Q: The target is a carbonic anhydrase from Actinomycetes: MTVTGELLKRNQVHAEHHPRRASSMVPSLQTVLITCCDHRVDPAHVLGLRLDEAVVIRNEGGRVTPDVLRTLTTLATVALVENLDLDIEIIVMHHTDCGTSRLARPEHAALAAQIFGVSEDELDAKHLTDPVAAVRADLHLLRNTPLIPTDMRLAGLVYDVETGTVDRVEEK

The starting design is an 80-residue minibinder: GLKYSYTLKKLEEFKPSEDSPITQTLYEITIAGKTYTLLLVVNDKEGGIKQIWFVWDENGELIAFTKEFDQVVKYLDKLQ

Predicted complex (target, then binder):
């Protein structure tokens, strides 16, 4: 049995219980969650998110990257052309054991800067070993980019992989 | 106040169909001797997002995305 074969078997059970009605293009919580792709930080598990509740964007570290910004502008453009009535909150959630923090050591700084496509000074501004500071930096980026409306509702969260708790991070 | 004046030139306007609520208008804006591409997309149906301004630089990068034209100009002025 392959992993793919096992997942297809699990999907058969899901399909038997799948509702047979139209779902909305608008997530029911009117939320976009940006978080780490780490297998321990699944929003359905750590936040109890259900199907259809939120748009979830996951990447290395849960960071607000140019690709995330392009995803957000694309989704807003879709909402415009489809005449969707949206009142969106963007949530940035980091966690306490991000694998990218392993690249923050001085001996890896040049490699990390190369991989992230930034200078070493810009790498320091990412706060790879301080999830609270990293969330604040990313919220600040969202507040100050001309790609995001100034009245967008924003929230920051940190998930502690040791305790299982999520704490809110204040923007300031 | 703005540090620079600008000129705005409408290049073309497009509707997907005669009945479409969508209008797309392409502009060229020049500020401080630099030229940027603007696209205004308007949806005139009730509710939802009514309009978005897209701003591209000379390299084709999207550098601003906003509902208000005055925010476009403020950002481009600051960028100089």
């Amino acid at each position: 049995m392959t992993v793919t074969g096992e997942l297809l078997k699990r999907n058969q059970v899901h399909a038997e219980h799948h509702p047979r009605r139209a779902s909305s293009m608008v997530p029911s919580l009117q939320t976009v969650l940006i978080t780490c792709c780490d297998h321990r930080v699944d929003p359905a598990h750590v936040l109890g998110l259900r199907l259809d509740e939120a748009v979830v964007i996951r990447n290395e570290g849960g960071r607000v990257t140019p690709d995330v910004l392009r995803t957000l502008t694309t989704l807003a453009t879709v909402a415009l052309v489809e005449n969707l009535d949206l009142d969106i909150e963007i949530i940035v959630m980091h966690h306490t054991d991000c694998g990218t923090s392993r690249l923050a050591r001085p001996e890896h700084a040049a490699l990390a800067a190369q991989i992230f496509g930034v200078s070493e000074d810009e790498l320091d501004a990412k706060h790879l070993t301080d999830p609270v500071a990293a969330v604040r930096a990313d919220l600040h980026l969202l507040r100050n980019t001309p790609l995001i409306p100034t009245d967008m509702r924003l929230a920051g969260l940190v998930y502690d992989v040791e305790t299982g708790t999520v704490d809110r991070v204040e923007e300031k | 106040g703005l540090k620079y004046s600008y000129t705005l030139k409408k290049l073309e306007e497009f509707k997907p169909s005669e009945d479409s609520p969508i209008t797309q208008t392409l502009y060229e804006i020049t500020i401080a001797g630099k030229t940027y591409t603007l696209l205004l997309v308007v949806n005139d149906k009730e509710g939802g997002i009514k309009q978005i301004w897209f701003v591209w630089d000379e390299n084709g990068e999207l550098i601003a995305f906003t509902k208000e034209f005055d925010q476009v100009v403020k950002y481009l002025d600051k960028l100089q």

How does it sit on the target?

A: Its strands lie against a helical stretch and nearby loops. Binder I22, V41, I49, I52 and F54 cover target T77, L80 and V81, while binder N43 hydrogen-bonds to the L80 backbone. Binder L62, A64, F65 and Y75 meet target T73, A76, P146 and L147. All structures here are computed, and every binding outcome is a prediction from a modeled interface rather than a measurement.

Q: With that as the working design, what does G48K do?

A: It is predicted to be neutral. The lysine gains hydrogen bonds to target N83 and a salt bridge to target D85, and binder N43 adds bonds too. However, binder E46 loses its bond to target N83 and binder I49 leaves target L80, which may cancel the gains. G48 stays.

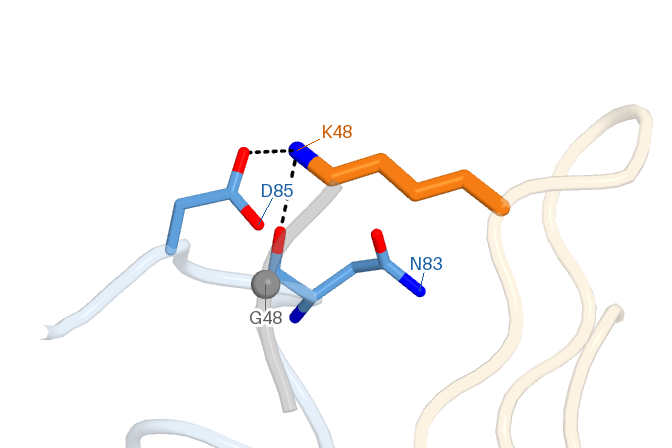
G48K near target N83 and D85, with the old binder laid onto the new pose; old side chains are gray, new ones orange and target residues blue. Each close-up shows one of several predicted models, with close polar atoms joined by dashes; a bond that most other predictions lack is treated as absent in the text.

Q: What about I63P/F65H?

A: This variant is computed to be unfavorable and is dropped. F65 rested on target T73, A76 and L147 and shared a backbone hydrogen bond with P146, whereas I63 only grazed the target. The variant cannot be placed reliably. Proline may disrupt the strand and histidine may be too polar, but their effects are not separated.

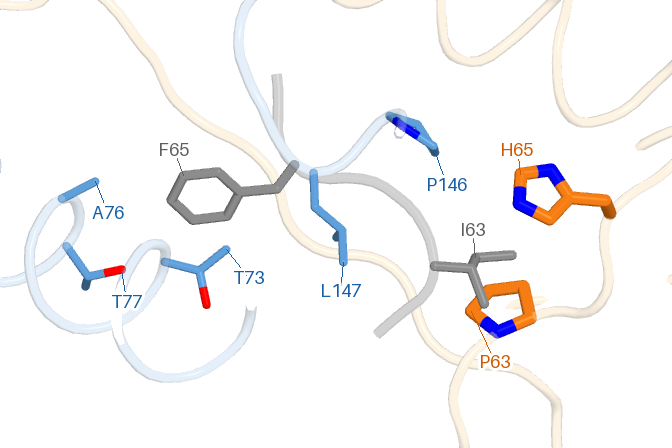
I63P/F65H laid onto the earlier design's pose, with target T73, A76, P146 and L147.

Q: And I52A?

A: The change is predicted to be beneficial and enters the working design. Isoleucine pressed against target L80, which alanine hardly reaches, and binder I49 loses that contact too. Meanwhile, binder N43 gains a hydrogen bond to the target's V81 backbone, and binder K50 one to target N83. The smaller side chain may let the binder settle differently.

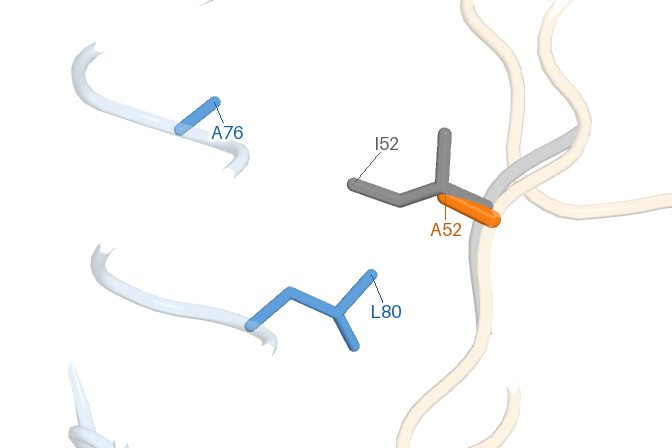
I52A beside target A76 and L80.

Q: How does Y75K fare?

A: It is predicted to be strongly deleterious, so Y75 remains. This helix tyrosine lay against target P146, and with lysine no dependable pose emerges. Aromatic rings pair well with proline, and a flexible, charged chain is probably a poor substitute.

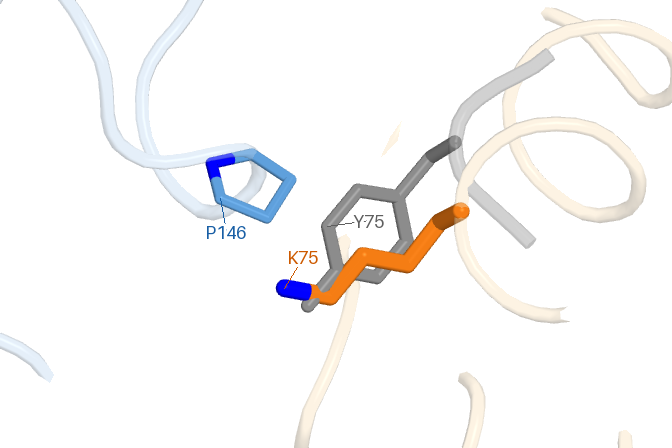
Y75K beside target P146.

Q: What happens with E46L?

A: The result is computed to be unfavorable, and E46 stays. The loop glutamate only brushed target N83, while leucine contacts target L80, N83 and L84. Yet binder N43 and K50 lose their hydrogen bonds to target V81 and N83, respectively, suggesting that the new packing displaces more useful polar contacts.

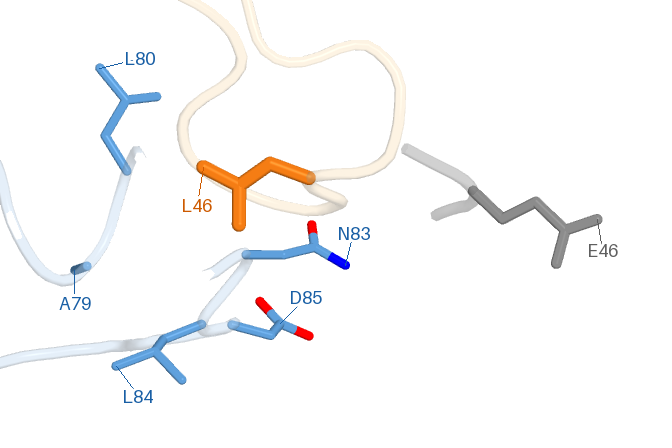
E46L near target L80, N83 and L84, with the old binder laid onto the new pose.

Q: And K50V?

A: That is predicted to be neutral and is not kept. Valine gives up lysine's hydrogen bond to target N83 and salt bridge to target D85, but leans on target L80 and N83. Binder N43 also picks up bonds to N83, which may compensate.

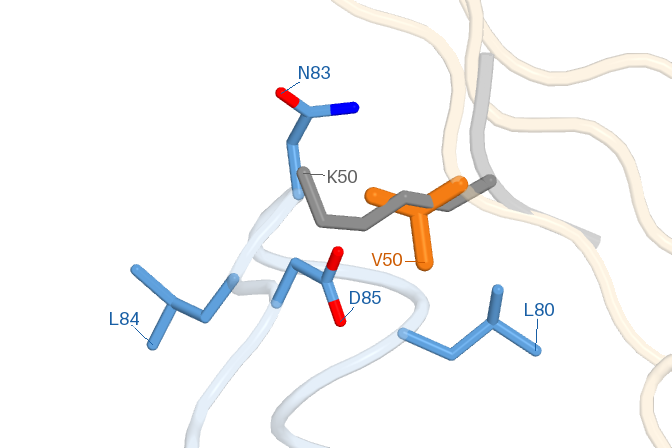
K50V with target L80, N83, L84 and D85.

Q: What does F54Y do?

A: It is computed to be favorable and is carried forward. The ring still sits on target T77 from the fourth strand, and now a hydrogen bond joins the two. The added hydroxyl probably suits threonine, which offers both a methyl group and a polar partner.

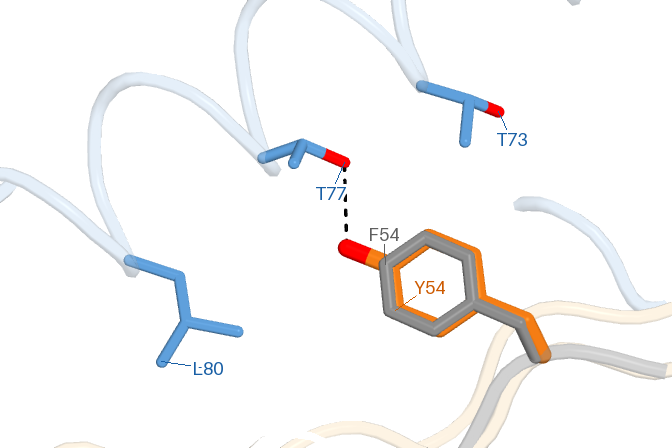
F54Y with target T73, T77 and L80.

Q: What about F65K?

A: This change is predicted to be strongly deleterious and is discarded. Phenylalanine covered target T73, A76 and L147 from the fifth strand, and the lysine variant has no reliable placement. That largely nonpolar patch likely accommodates a charge poorly.

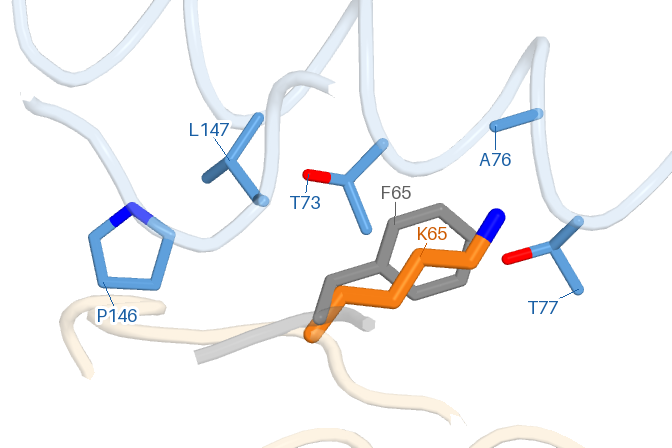
F65K with target T73, A76, P146 and L147.

Q: And L62D?

A: It is computed to be highly unfavorable, so L62 stays. The loop leucine touched target T73 and L147, whereas aspartate scarcely meets L147. A carboxylate may be costly beside this hydrophobic surface.

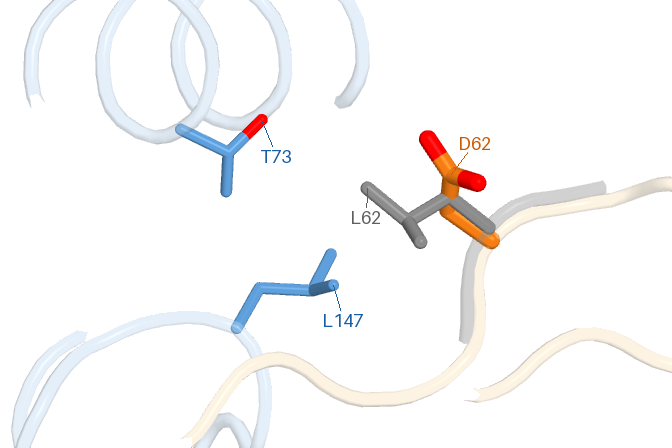
L62D beside target T73 and L147.

Q: How does E46N/T66L fare?

A: The pair is predicted to be beneficial, and both join the working design. Binder position 46 only skims target N83 before and after. T66 had no lasting contact, while leucine reaches target P146. That packing is a plausible cause, though neither change is tested alone.

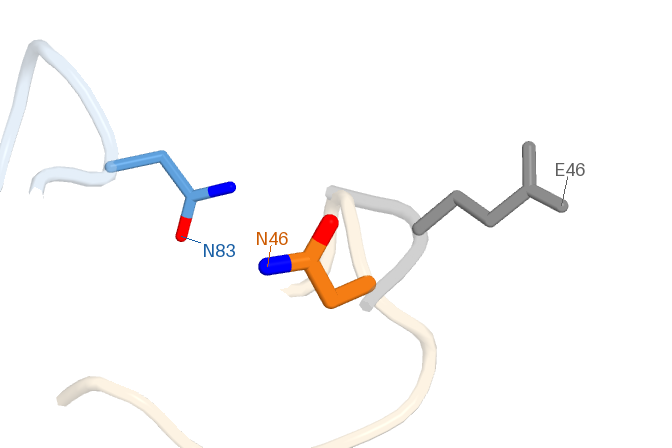
E46N, from E46N/T66L, near target N83.

Q: What about N46K/L66K?

A: This variant is computed to be unfavorable, leaving N46 and L66 in place. K46 gains a backbone hydrogen bond to target N83, and K66 still contacts target P146, so the contacts do not explain the result. Lysine may suit the proline less well, but either change could be responsible.

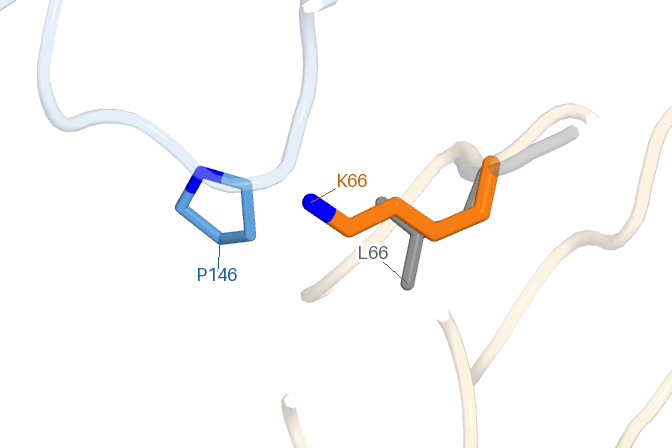
L66K, from N46K/L66K, beside target P146.

Q: What happens with N43E?

A: It is predicted to be strongly deleterious and is not adopted. From the third strand, asparagine hydrogen-bonded to the backbone of target L80 and V81. Glutamate shifts to target N83, and binder K50 gains a bond to the target's L84 backbone. The likely problem is that a carboxylate, unlike an amide, cannot donate hydrogen bonds to backbone carbonyls.

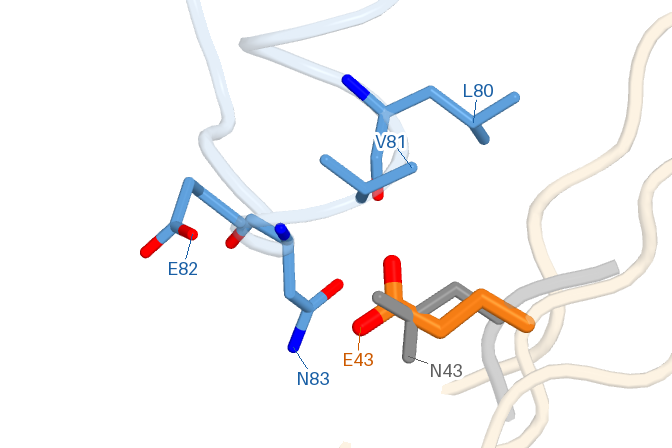
N43E with target L80, V81, E82 and N83.

Q: And I22T/E61D?

A: Together they are computed to be unfavorable, and neither is kept. Threonine largely loses isoleucine's contact with target V81, although binder K45 gains a backbone bond to target N83. Binder position 61 has no stable contact either way. Lost packing is the likelier cause, but it is not isolated.

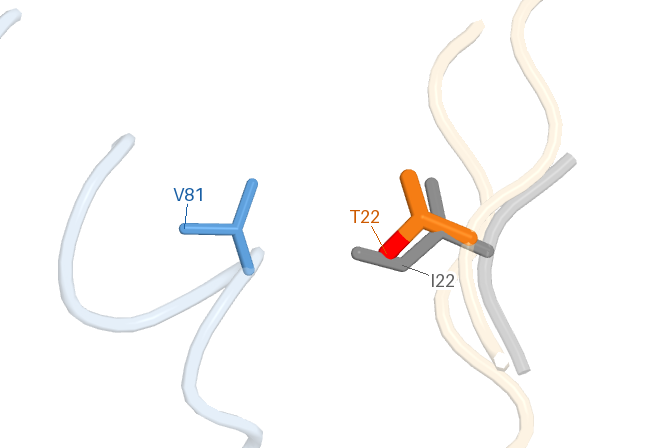
I22T, from I22T/E61D, beside target V81.

Q: What does L62T do?

A: It is predicted to be neutral, and L62 is retained. In the working design leucine rests on target L147, which threonine only grazes. Since that contact seems dispensable, the L62D penalty more probably reflects charge than lost packing.

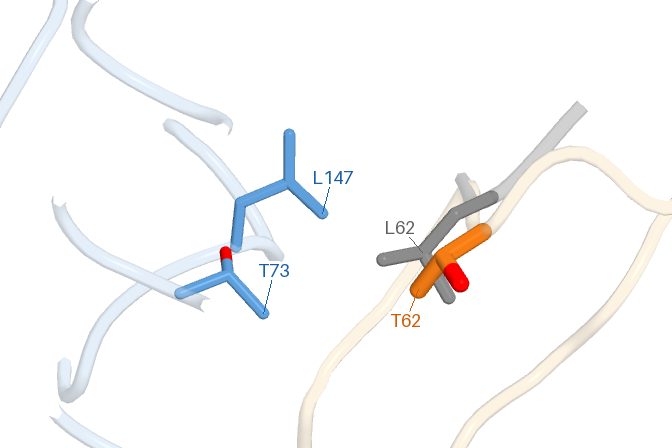
L62T near target T73 and L147.

Q: How about I22V?

A: The change is computed to be neutral, so I22 stays. Valine, like isoleucine, reaches target V81 from the second strand, suggesting that a smaller branched hydrophobic side chain is enough.

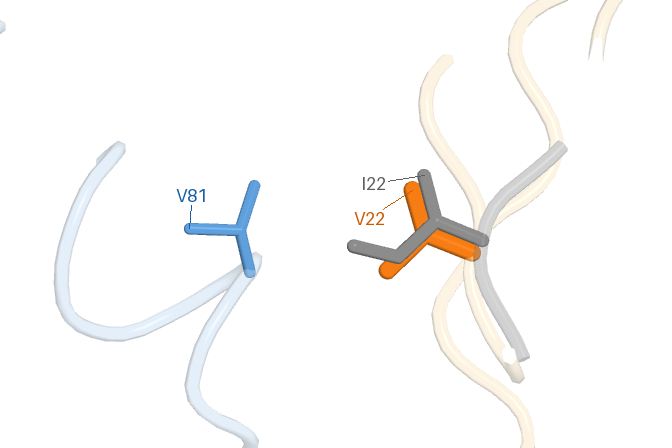
I22V beside target V81.

Q: And G48K on the present working design?

A: Here it is predicted to be beneficial and is kept. Glycine had no persistent contact, while lysine lies against target N83, hydrogen-bonds to it and forms a salt bridge with target D85. Binder N43 adds bonds to N83, and binder K50 meets target L84. This time no contacts are lost elsewhere, which may explain the different outcome.

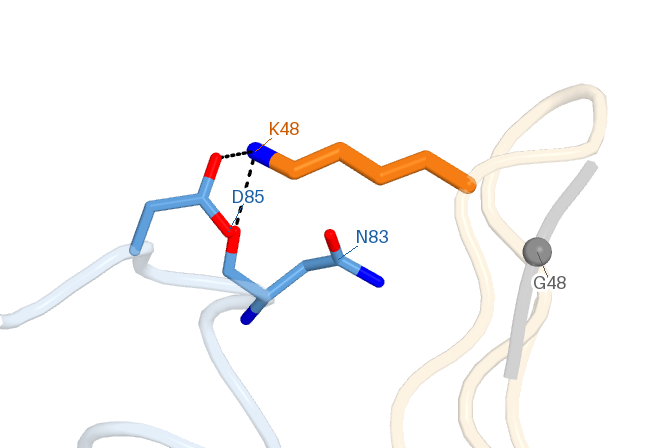
G48K with target N83 and D85.

Q: Which design comes out best overall?

A: The one carrying E46N/G48K/I52A/F54Y/T66L: GLKYSYTLKKLEEFKPSEDSPITQTLYEITIAGKTYTLLLVVNDKNGKIKQAWYVWDENGELIAFLKEFDQVVKYLDKLQ

It is predicted to bind far better than the start, with a confidently modeled interface.

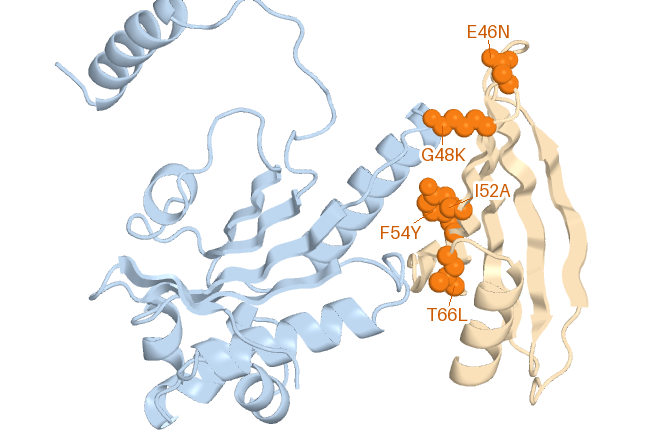
The final complex, with the target pale blue, the binder pale orange and the side chains of E46N/G48K/I52A/F54Y/T66L as orange spheres.

Q: What does this target want from a binder?

A: The predictions favor nonpolar cover around target P146 and L147, with aromatics at binder 65 and 75 and possibly leucine at 66. Along target T77 to V81, they favor tyrosine at binder 54, a small residue at 52, isoleucine or valine at 22, and an amide at 43 that can bond to the target backbone. At target N83 and D85, they favor lysine at binder 48, at least alongside the other retained changes, while binder 50 accepts lysine or valine.

They disfavor lysine at binder 65 or 75, glutamate at 43 and aspartate at 62, although threonine is tolerated at 62. They also disfavor leucine at binder 46, where extra packing appears to cost neighboring hydrogen bonds.